Side-chain changes in a nanobody against a glutaredoxin family protein

The target is a glutaredoxin family protein from Actinomycetota, and the sequence used here may be a single domain of it.

Target sequence: MRDIVLFGKPGCHLCDEARAALDEAGVERREVDITLDPRLFREYGERIPVLSVDGEVVLELMWDAEDLRTRLGSLEA

The site spans helices, strands and loops. It mixes hydrophobic target residues (Leu14, Val53, Val58, Leu61, Met62, Leu75) with acidic ones (Glu17, Glu56, Asp64, Glu66, Asp67) and the basic Arg71. The binder is a nanobody whose binding loops are CDR1, CDR2 and CDR3.

Starting nanobody: QWQLVESGGGLVQAGGSLRLSCTASGFTDRAIYMGWYRQTAGNEREWVALIHRTGKAFYADSVKGRFTISRDNAKNTVYLQMNSLKPEDTAVYYCTANVFLPGTHRTKTYWGQGTPVTVSS

The predicted pose of the binder on its target:
């Protein structure tokens, strides 16, 4: 069981596209609003949307559903 | 080893045009996205334009309608056509690319050395 987290914020166009890609792929995840935590905002503010799996960043900024399937598929082995 | 090679910067009068190019070499996989950032005398790099491996582009509001990013996926080369240039576009322009690291599940972002663009009034 993997801990999948999407870091983003409201009003972020690329974050909206990342959510759509996750929904299309049927990927359940936690969503974290980085504007609510200054440490997260400092680390990820110019990198969102960030997808992490088990605490490791696997995709950031600009990615689509095919990028997502490729990355998650490589992790299941 | 990834290496980004930039060209096309220089001096131009306001209202003029420049075309920047950047070729990624020394790699085995295609970049997920490529693009351009710029840095002005104010010290923070800011993104300008990004283009995904599928050709989808995203622009900073300050350059929409004036700049066009394009990409040749077969060559991992990105181009930035800059039209209607203004003095505030004066900056060092940096090429960037995000790629998968072979043998891992991670990506890495690479940066070029930068190419200066000066727009005189």
């Amino acid at each position: 069981m993997r801990d999948i987290v999407l870091f983003g914020k409201p009003g972020c166009h690329l974050c909206d596209e990342a959510r759509a890609a996750l929904d299309e792929a049927g990927v359940e995840r936690r969503e974290v609003d980085i504007t609510l935590d200054p440490r997260l905002f400092r680390e990820y503010g110019e990198r969102i949307p960030v997808l992490s799996v088990d605490g490791e960043v696997v995709l950031e900024l600009m990615w689509d559903a095919e990028d997502l399937r490729t990355r998650l598929g490589s992790l299941e082995a | 080893q990834w290496q980004l090679v930039e060209s096309g910067g220089g001096l131009v009068q306001a209202g003029g045009s420049l075309r920047l190019s950047c070729t990624a070499s020394g790699f085995t996989d295609r970049a997920i996205y490529m693009g351009w950032y710029r840095q002005t005398a104010g010290n923070e790099r800011e993104w300008v334009a990004l283009i995904h491996r599928t050709g989808k582009a995203f622009y900073a509001d300050s350059v929409k309608g004036r700049f066009t990013i394009s990409r040749d996926n077969a060559k991992n080369t990105v181009y930035l056509q800059m039209n209607s240039l203004k003095p505030e576009d004066t900056a060092v322009y940096y090429c960037t690319a995000n790629v998968f690291l072979p043998g891992t599940h991670r990506t890495k972002t690479y940066w070029g050395q930068g190419t200066p663009v000066t727009v005189s009034s």

All structures and effects on binding described here are computed, not measured. Numbering runs sequentially along each chain and follows no antibody scheme. Each variant is made from, and compared with, the best design so far, called the template. Changes are always in the binder.

1. Histidine 52 in CDR2 changes to asparagine. The histidine rests against target Met62 and hydrogen-bonds to target Asp67. The change is predicted to destabilize the complex and is dropped. No reliable binding geometry emerges, but the shorter asparagine may be unable to reach the aspartate while also covering the methionine.

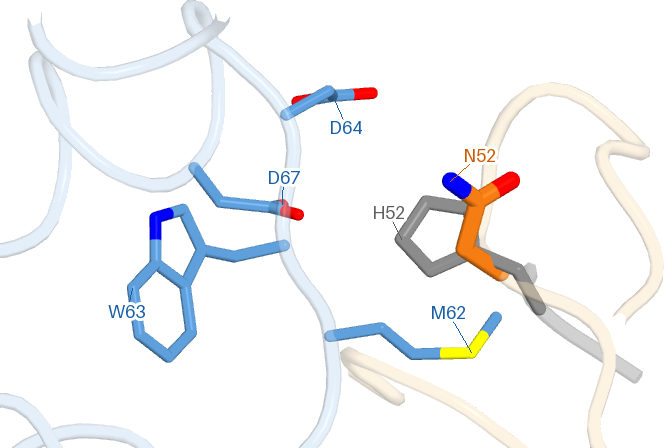
Histidine 52 (old side chain, gray) to asparagine (new, orange), with target Met62, Trp63, Asp64 and Asp67 in blue. Only one of the repeated predictions is pictured each time, with dashes for its possible hydrogen bonds; some don't hold up in repeat predictions, and the text doesn't count them.

2. Two CDR3 changes come together: asparagine 98 to histidine and arginine 106 to tyrosine. Asn98 only grazes target Glu60, while Arg106 lies against target Glu56 and forms a salt bridge with it. The calculation disfavors the pair, so the template stays. The variant's contacts are uncertain, and neither change can be blamed alone.

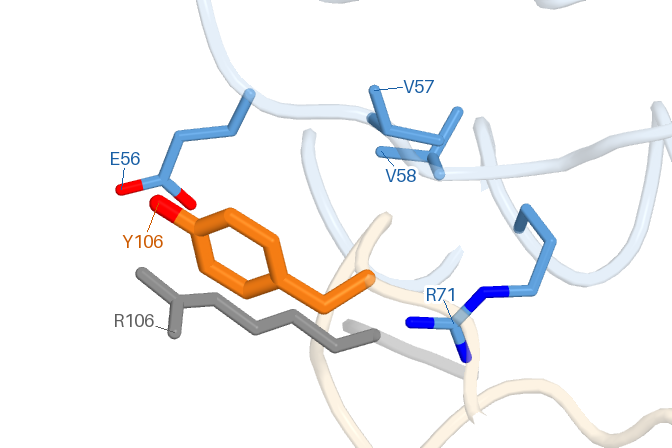
Arginine 106 to tyrosine, laid onto the template's pose, with target Glu56, Val57, Val58 and Arg71.

3. Leucine 50 in CDR2 changes to tyrosine, and arginine 106 to lysine. Leu50 touches target Leu61, and Arg106 pairs with target Glu56. The prediction is about level, and neither change is kept. Tyr50 reaches target Met62 as well as Leu61, while Lys106 retains the salt bridge without the packing. Both changes may be tolerated, or their effects may cancel.

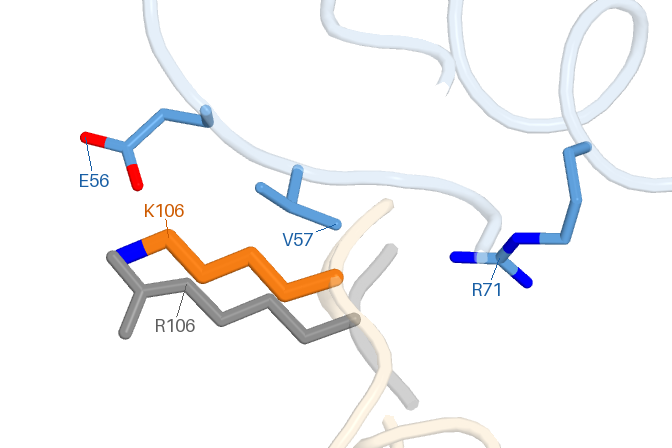
Arginine 106 to lysine, with target Glu56, Val57 and Arg71.

4. Isoleucine 32 in CDR1, in faint contact with target Leu59, Met62 and Asp67, changes to arginine. The variant comes out behind in the prediction and is set aside. Its placement on the target is unresolved. A long, charged side chain may fit poorly in this partly hydrophobic spot, even with an aspartate nearby.

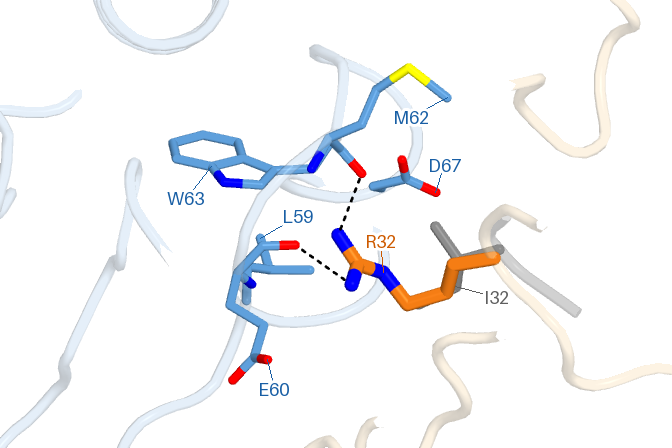
Isoleucine 32 to arginine, with target Leu59, Glu60, Met62, Trp63 and Asp67.

5. Histidine 52, the partner of target Met62 and Asp67, changes to tyrosine. This is strongly disfavored by the calculation, and histidine stays. There is no dependable model of the new contacts. Since the smaller asparagine also loses ground, the position seems to need histidine's particular size and hydrogen-bonding geometry.

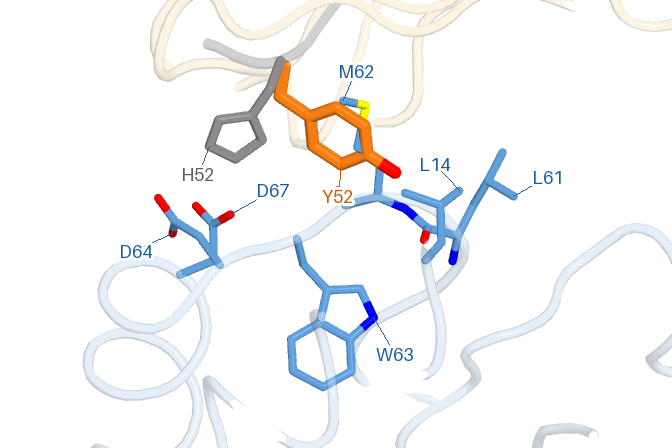
Histidine 52 to tyrosine, laid onto the template's pose, with target residues including Met62, Asp64 and Asp67.

6. Tyrosine 33 in CDR1, which lies against target Leu61 and Met62, changes to lysine. The change is predicted to destabilize the complex and is not kept. The variant cannot be placed with confidence. Probably a flexible, charged chain covers these hydrophobic residues less well than a broad aromatic ring.

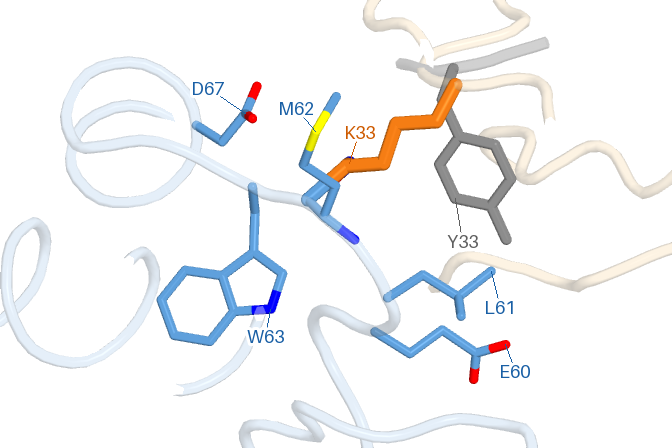
Tyrosine 33 to lysine, with target residues including Glu60, Leu61 and Met62.

7. Arginine 53 in CDR2 changes to tyrosine. The arginine forms salt bridges with target Asp64 and Asp67 and leans on target Glu66. The variant comes out far behind in the prediction and is discarded. Its geometry is uncertain, but a neutral ring is unlikely to replace a positive charge facing an acidic cluster.

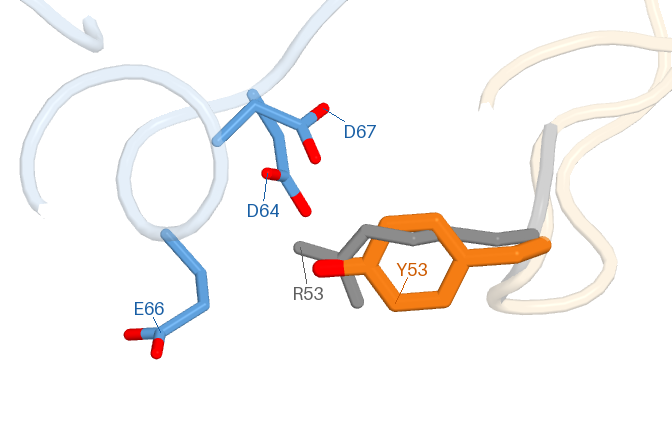
Arginine 53 to tyrosine, laid onto the template's pose, with target Asp64, Glu66 and Asp67.

8. Isoleucine 32 changes to leucine, and histidine 52 to valine. Ile32 skims target Leu59, Met62 and Asp67, while His52 engages the latter two directly. The calculation strongly disfavors the combination, leaving the template unchanged. No trustworthy arrangement is found. Valine's side chain cannot hydrogen-bond to the aspartate, a plausible cost, although the leucine may contribute too.

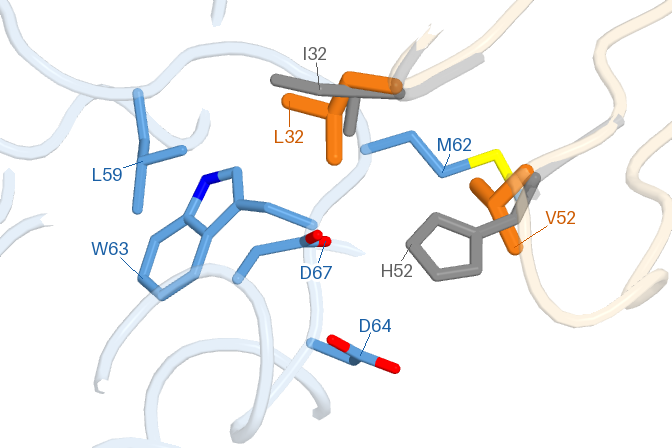
Histidine 52 to valine and isoleucine 32 to leucine, laid onto the template's pose near target Leu59, Met62 and Asp67.

9. Phenylalanine 100 in CDR3, whose ring rests on target Arg71, changes to aspartate. Predicted stability is essentially unchanged, and the template stands. Asp100 forms a salt bridge with the same arginine. An ion pair must pay for displacing water from both charges, which may explain why it brings no net gain.

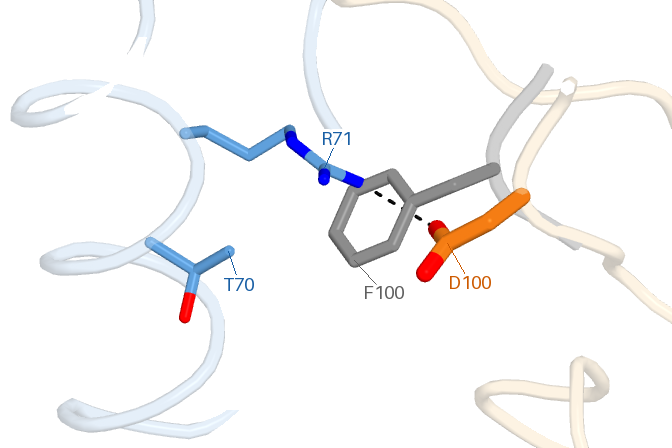
Phenylalanine 100 to aspartate, with target Thr70 and Arg71.

10. Leucine 50, in contact with target Leu61, changes to phenylalanine. The calculation shows no clear preference, so leucine remains. Phe50 keeps that contact. Binder Tyr37 and Trp47 gain hydrogen bonds to target Glu46, while binder His105 loses its packing against target Val58. These shifts may offset one another.

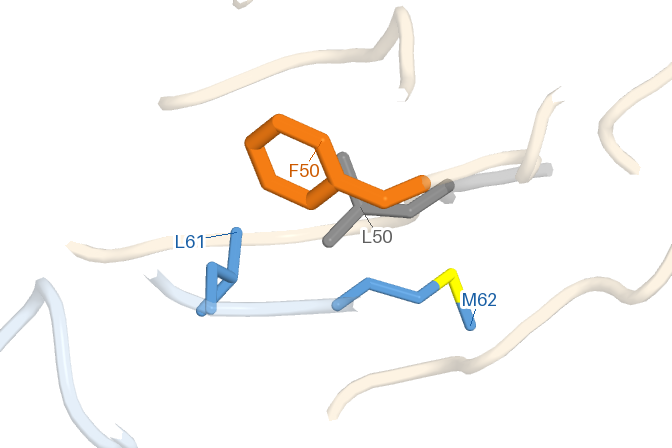
Leucine 50 to phenylalanine, with target Leu61 and Met62.

11. Isoleucine 32, at the fringe of target Leu59, Met62 and Asp67, changes to asparagine. The variant is disfavored by the calculation and dropped. Its contacts cannot be read reliably. With arginine also behind, the hydrophobic isoleucine may help shape CDR1, a role its slight target contacts would not reveal.

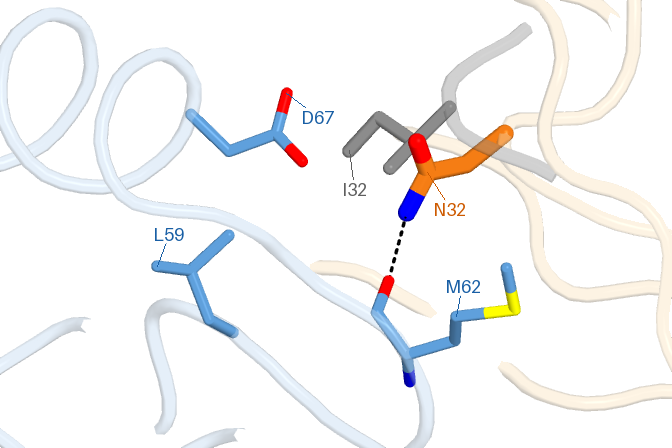
Isoleucine 32 to asparagine, with target Leu59, Met62 and Asp67.

12. Arginine 53, which bridges target Asp64 and Asp67 and touches Glu66, changes to leucine. This is predicted to destabilize the complex, and arginine stays. The binding mode is again unclear. Leucine and tyrosine differ in shape but both lack a positive charge, which points to charge as the likely requirement.

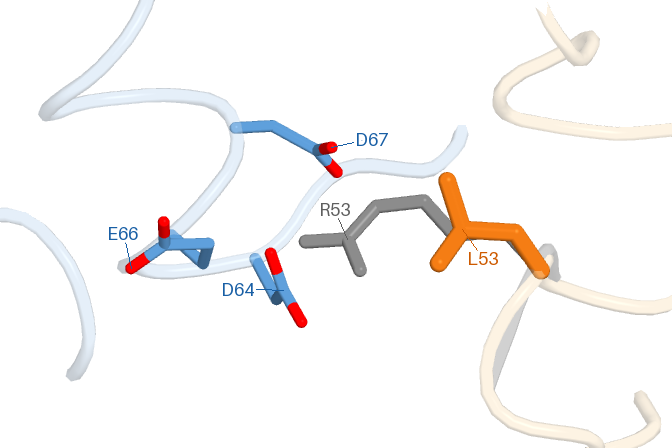
Arginine 53 to leucine, laid onto the template's pose, with target Asp64, Glu66 and Asp67.

13. Histidine 105 in CDR3 changes to isoleucine. The histidine sits against target Val58 and Leu75, and its backbone hydrogen-bonds to target Arg71. The variant comes out ahead in the prediction and becomes the template. Ile105 preserves these contacts and also reaches target Val53. A branched, nonpolar side chain probably suits this hydrophobic patch better than a polar ring.

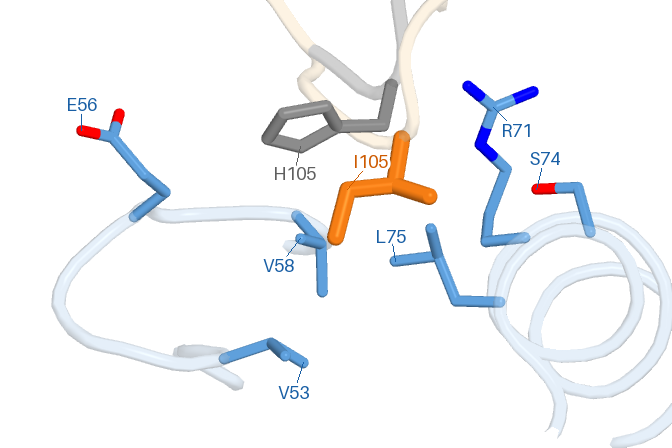
Histidine 105 to isoleucine, with target residues including Val53, Val58, Arg71 and Leu75.

14. Phenylalanine 100, lying against target Arg71, changes to glycine. This is predicted to stabilize the complex greatly and is carried forward alongside Ile105. Gly100 hardly meets the arginine, but the backbone of binder Arg106 gains a hydrogen bond to it. Aspartate also removes the ring, without benefit on the earlier template, so glycine's backbone freedom may be what lets CDR3 settle.

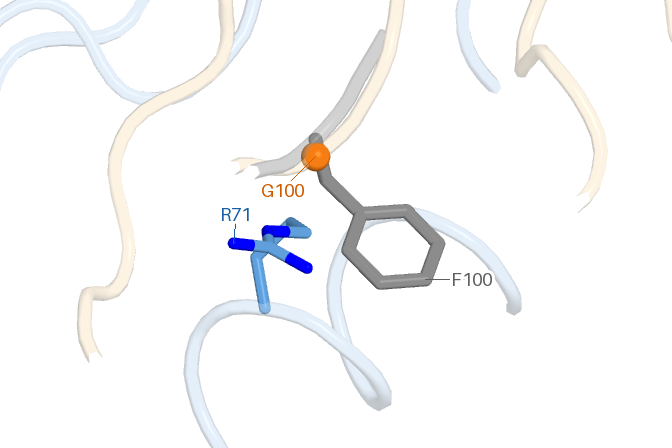
Phenylalanine 100 to glycine, with target Arg71.

15. Leucine 101 in CDR3, which only brushes target Arg71, changes to valine. The variant ties with the template in the prediction and is not adopted. Val101 is just as marginal a contact, suggesting that this side chain contributes little to the interface.

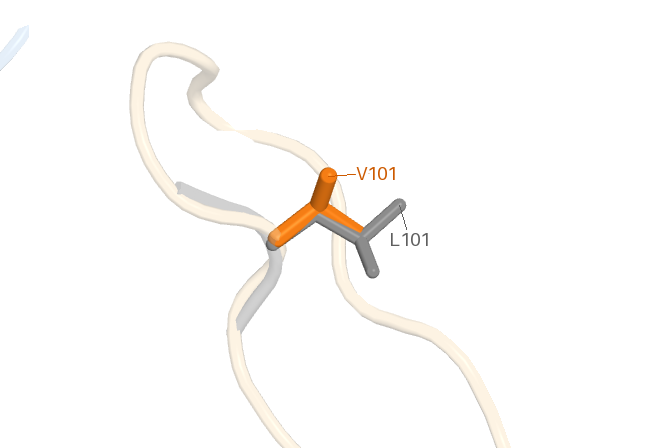
Leucine 101 to valine, with no target residue close enough to be drawn.

16. Threonine 54 in CDR2, in light contact with target Asp64, changes to tyrosine. The calculation strongly disfavors it, and threonine stays. Tyr54 packs against and hydrogen-bonds to target Glu66, and binder Phe58 gains contact with target Glu17. However, binder Arg53 loses its salt bridge to target Asp64 and its packing with Glu66, and binder His52 also loses touch with that aspartate. The large ring seems to win its contacts at the expense of more valuable ones.

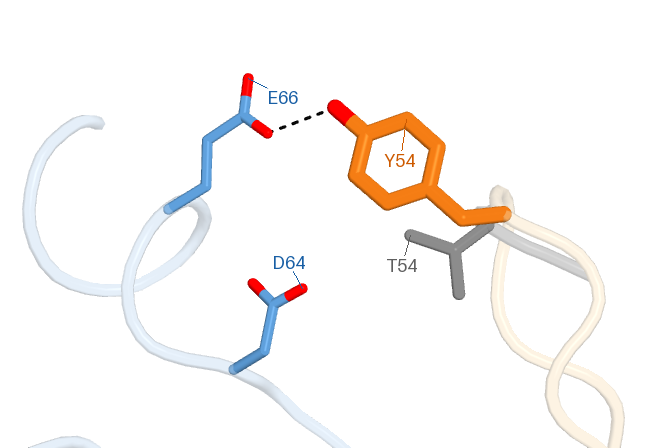
Threonine 54 to tyrosine, with target Asp64 and Glu66.

17. In CDR2, alanine 57 changes to threonine and phenylalanine 58 to arginine. Ala57 has no consistent target contact, while Phe58 covers target Leu14 and Met62. The pair is favored by the calculation, and both changes enter the template. Arg58 keeps the packing and adds a salt bridge with target Glu17, whereas Thr57 just grazes target Met62. Binder Tyr37 gains contacts with target Glu46 and Leu61, and binder Trp47 with target Leu14, though binder Ile105 loses its backbone hydrogen bond to target Arg71. Arginine's nonpolar stem and charged tip plausibly suit this mixed surface, but neither change is tested alone.

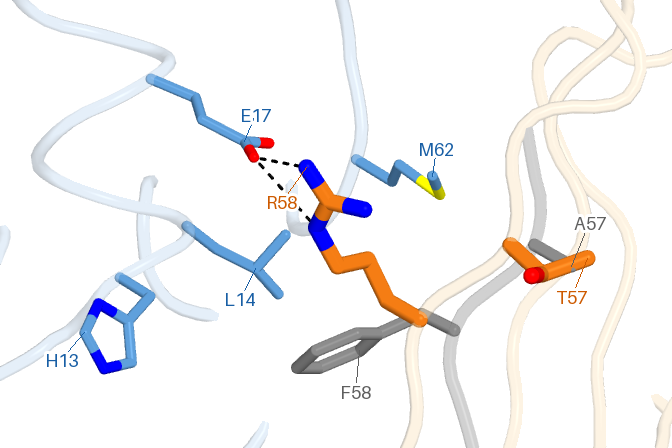
Phenylalanine 58 to arginine and alanine 57 to threonine, with target His13, Leu14, Glu17 and Met62.

18. Arginine 106 changes to valine. The arginine has packing and a salt bridge with target Glu56, plus a backbone hydrogen bond to target Arg71. The prediction hardly moves, and the template is retained. Val106 keeps only the packing. The contacts do not explain why the lost bonds cost so little, and they caution against crediting the gain from Gly100 to that hydrogen bond alone.

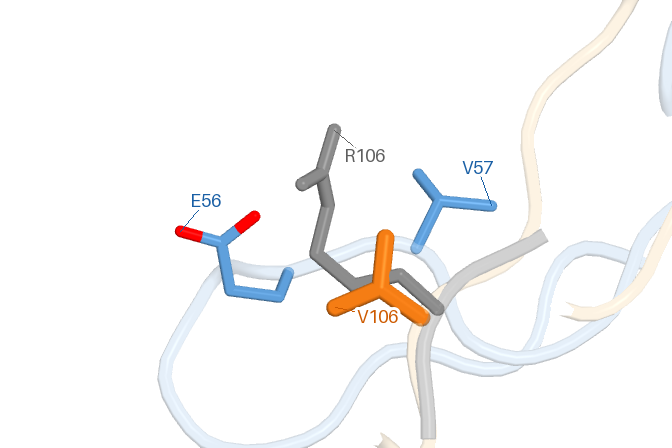
Arginine 106 to valine, with target Glu56 and Val57.

19. Threonine 104 in CDR3, whose backbone hydrogen-bonds to target Arg71, changes to asparagine. The variant comes out even in the prediction, and threonine remains. Asn104 makes the same bond, presumably because a main-chain interaction depends little on which of these side chains is present.

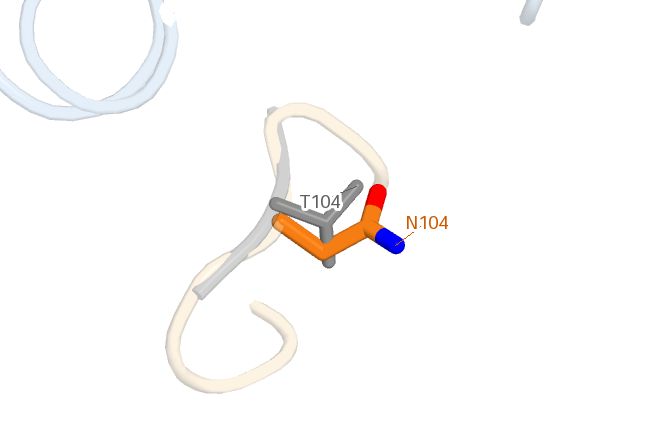
Threonine 104 to asparagine, with no target residue near enough to be shown.

The best design overall is variant 17, which carries alanine 57 to threonine, phenylalanine 58 to arginine, phenylalanine 100 to glycine and histidine 105 to isoleucine. It comes out far ahead of the starting nanobody in the prediction, and its interface is modelled with confidence.

Final nanobody: QWQLVESGGGLVQAGGSLRLSCTASGFTDRAIYMGWYRQTAGNEREWVALIHRTGKTRYADSVKGRFTISRDNAKNTVYLQMNSLKPEDTAVYYCTANVGLPGTIRTKTYWGQGTPVTVSS

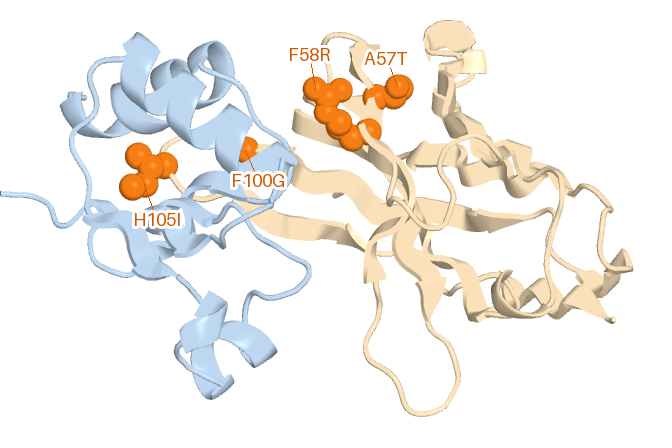
The whole final complex, with the target in pale blue, the binder in pale orange and side chains that differ from the start as orange spheres.

Against this target, the predictions favor a CDR2 that meets acidic residues with positive charge and well-placed hydrogen bonds. Binder Arg53 pairs with target Asp64 and Asp67, and binder His52 fits against target Met62 while bonding to Asp67. Every replacement tried at these two positions is disfavored. Binder Lys56 and Arg58 pair with target Glu17 while also covering nonpolar surface, although Arg58 is assessed only together with Thr57.

On the hydrophobic patches, the predictions favor aromatic or aliphatic side chains: binder Tyr33 over target Leu61 and Met62, and binder Ile105 against target Val53, Val58 and Leu75. Binder position 50 accepts leucine or an aromatic ring, and the framework's Tyr37 and Trp47 extend the modelled interface. In CDR3, glycine is preferred at position 100, while positions 101, 104 and 106 tolerate the single changes tried.

The calculations argue against removing the charge at binder position 53, replacing His52, putting polar or charged residues at 32 or lysine at 33, and placing a bulky ring at 54. An added contact need not improve predicted binding, especially when it disturbs those that its neighbors already make.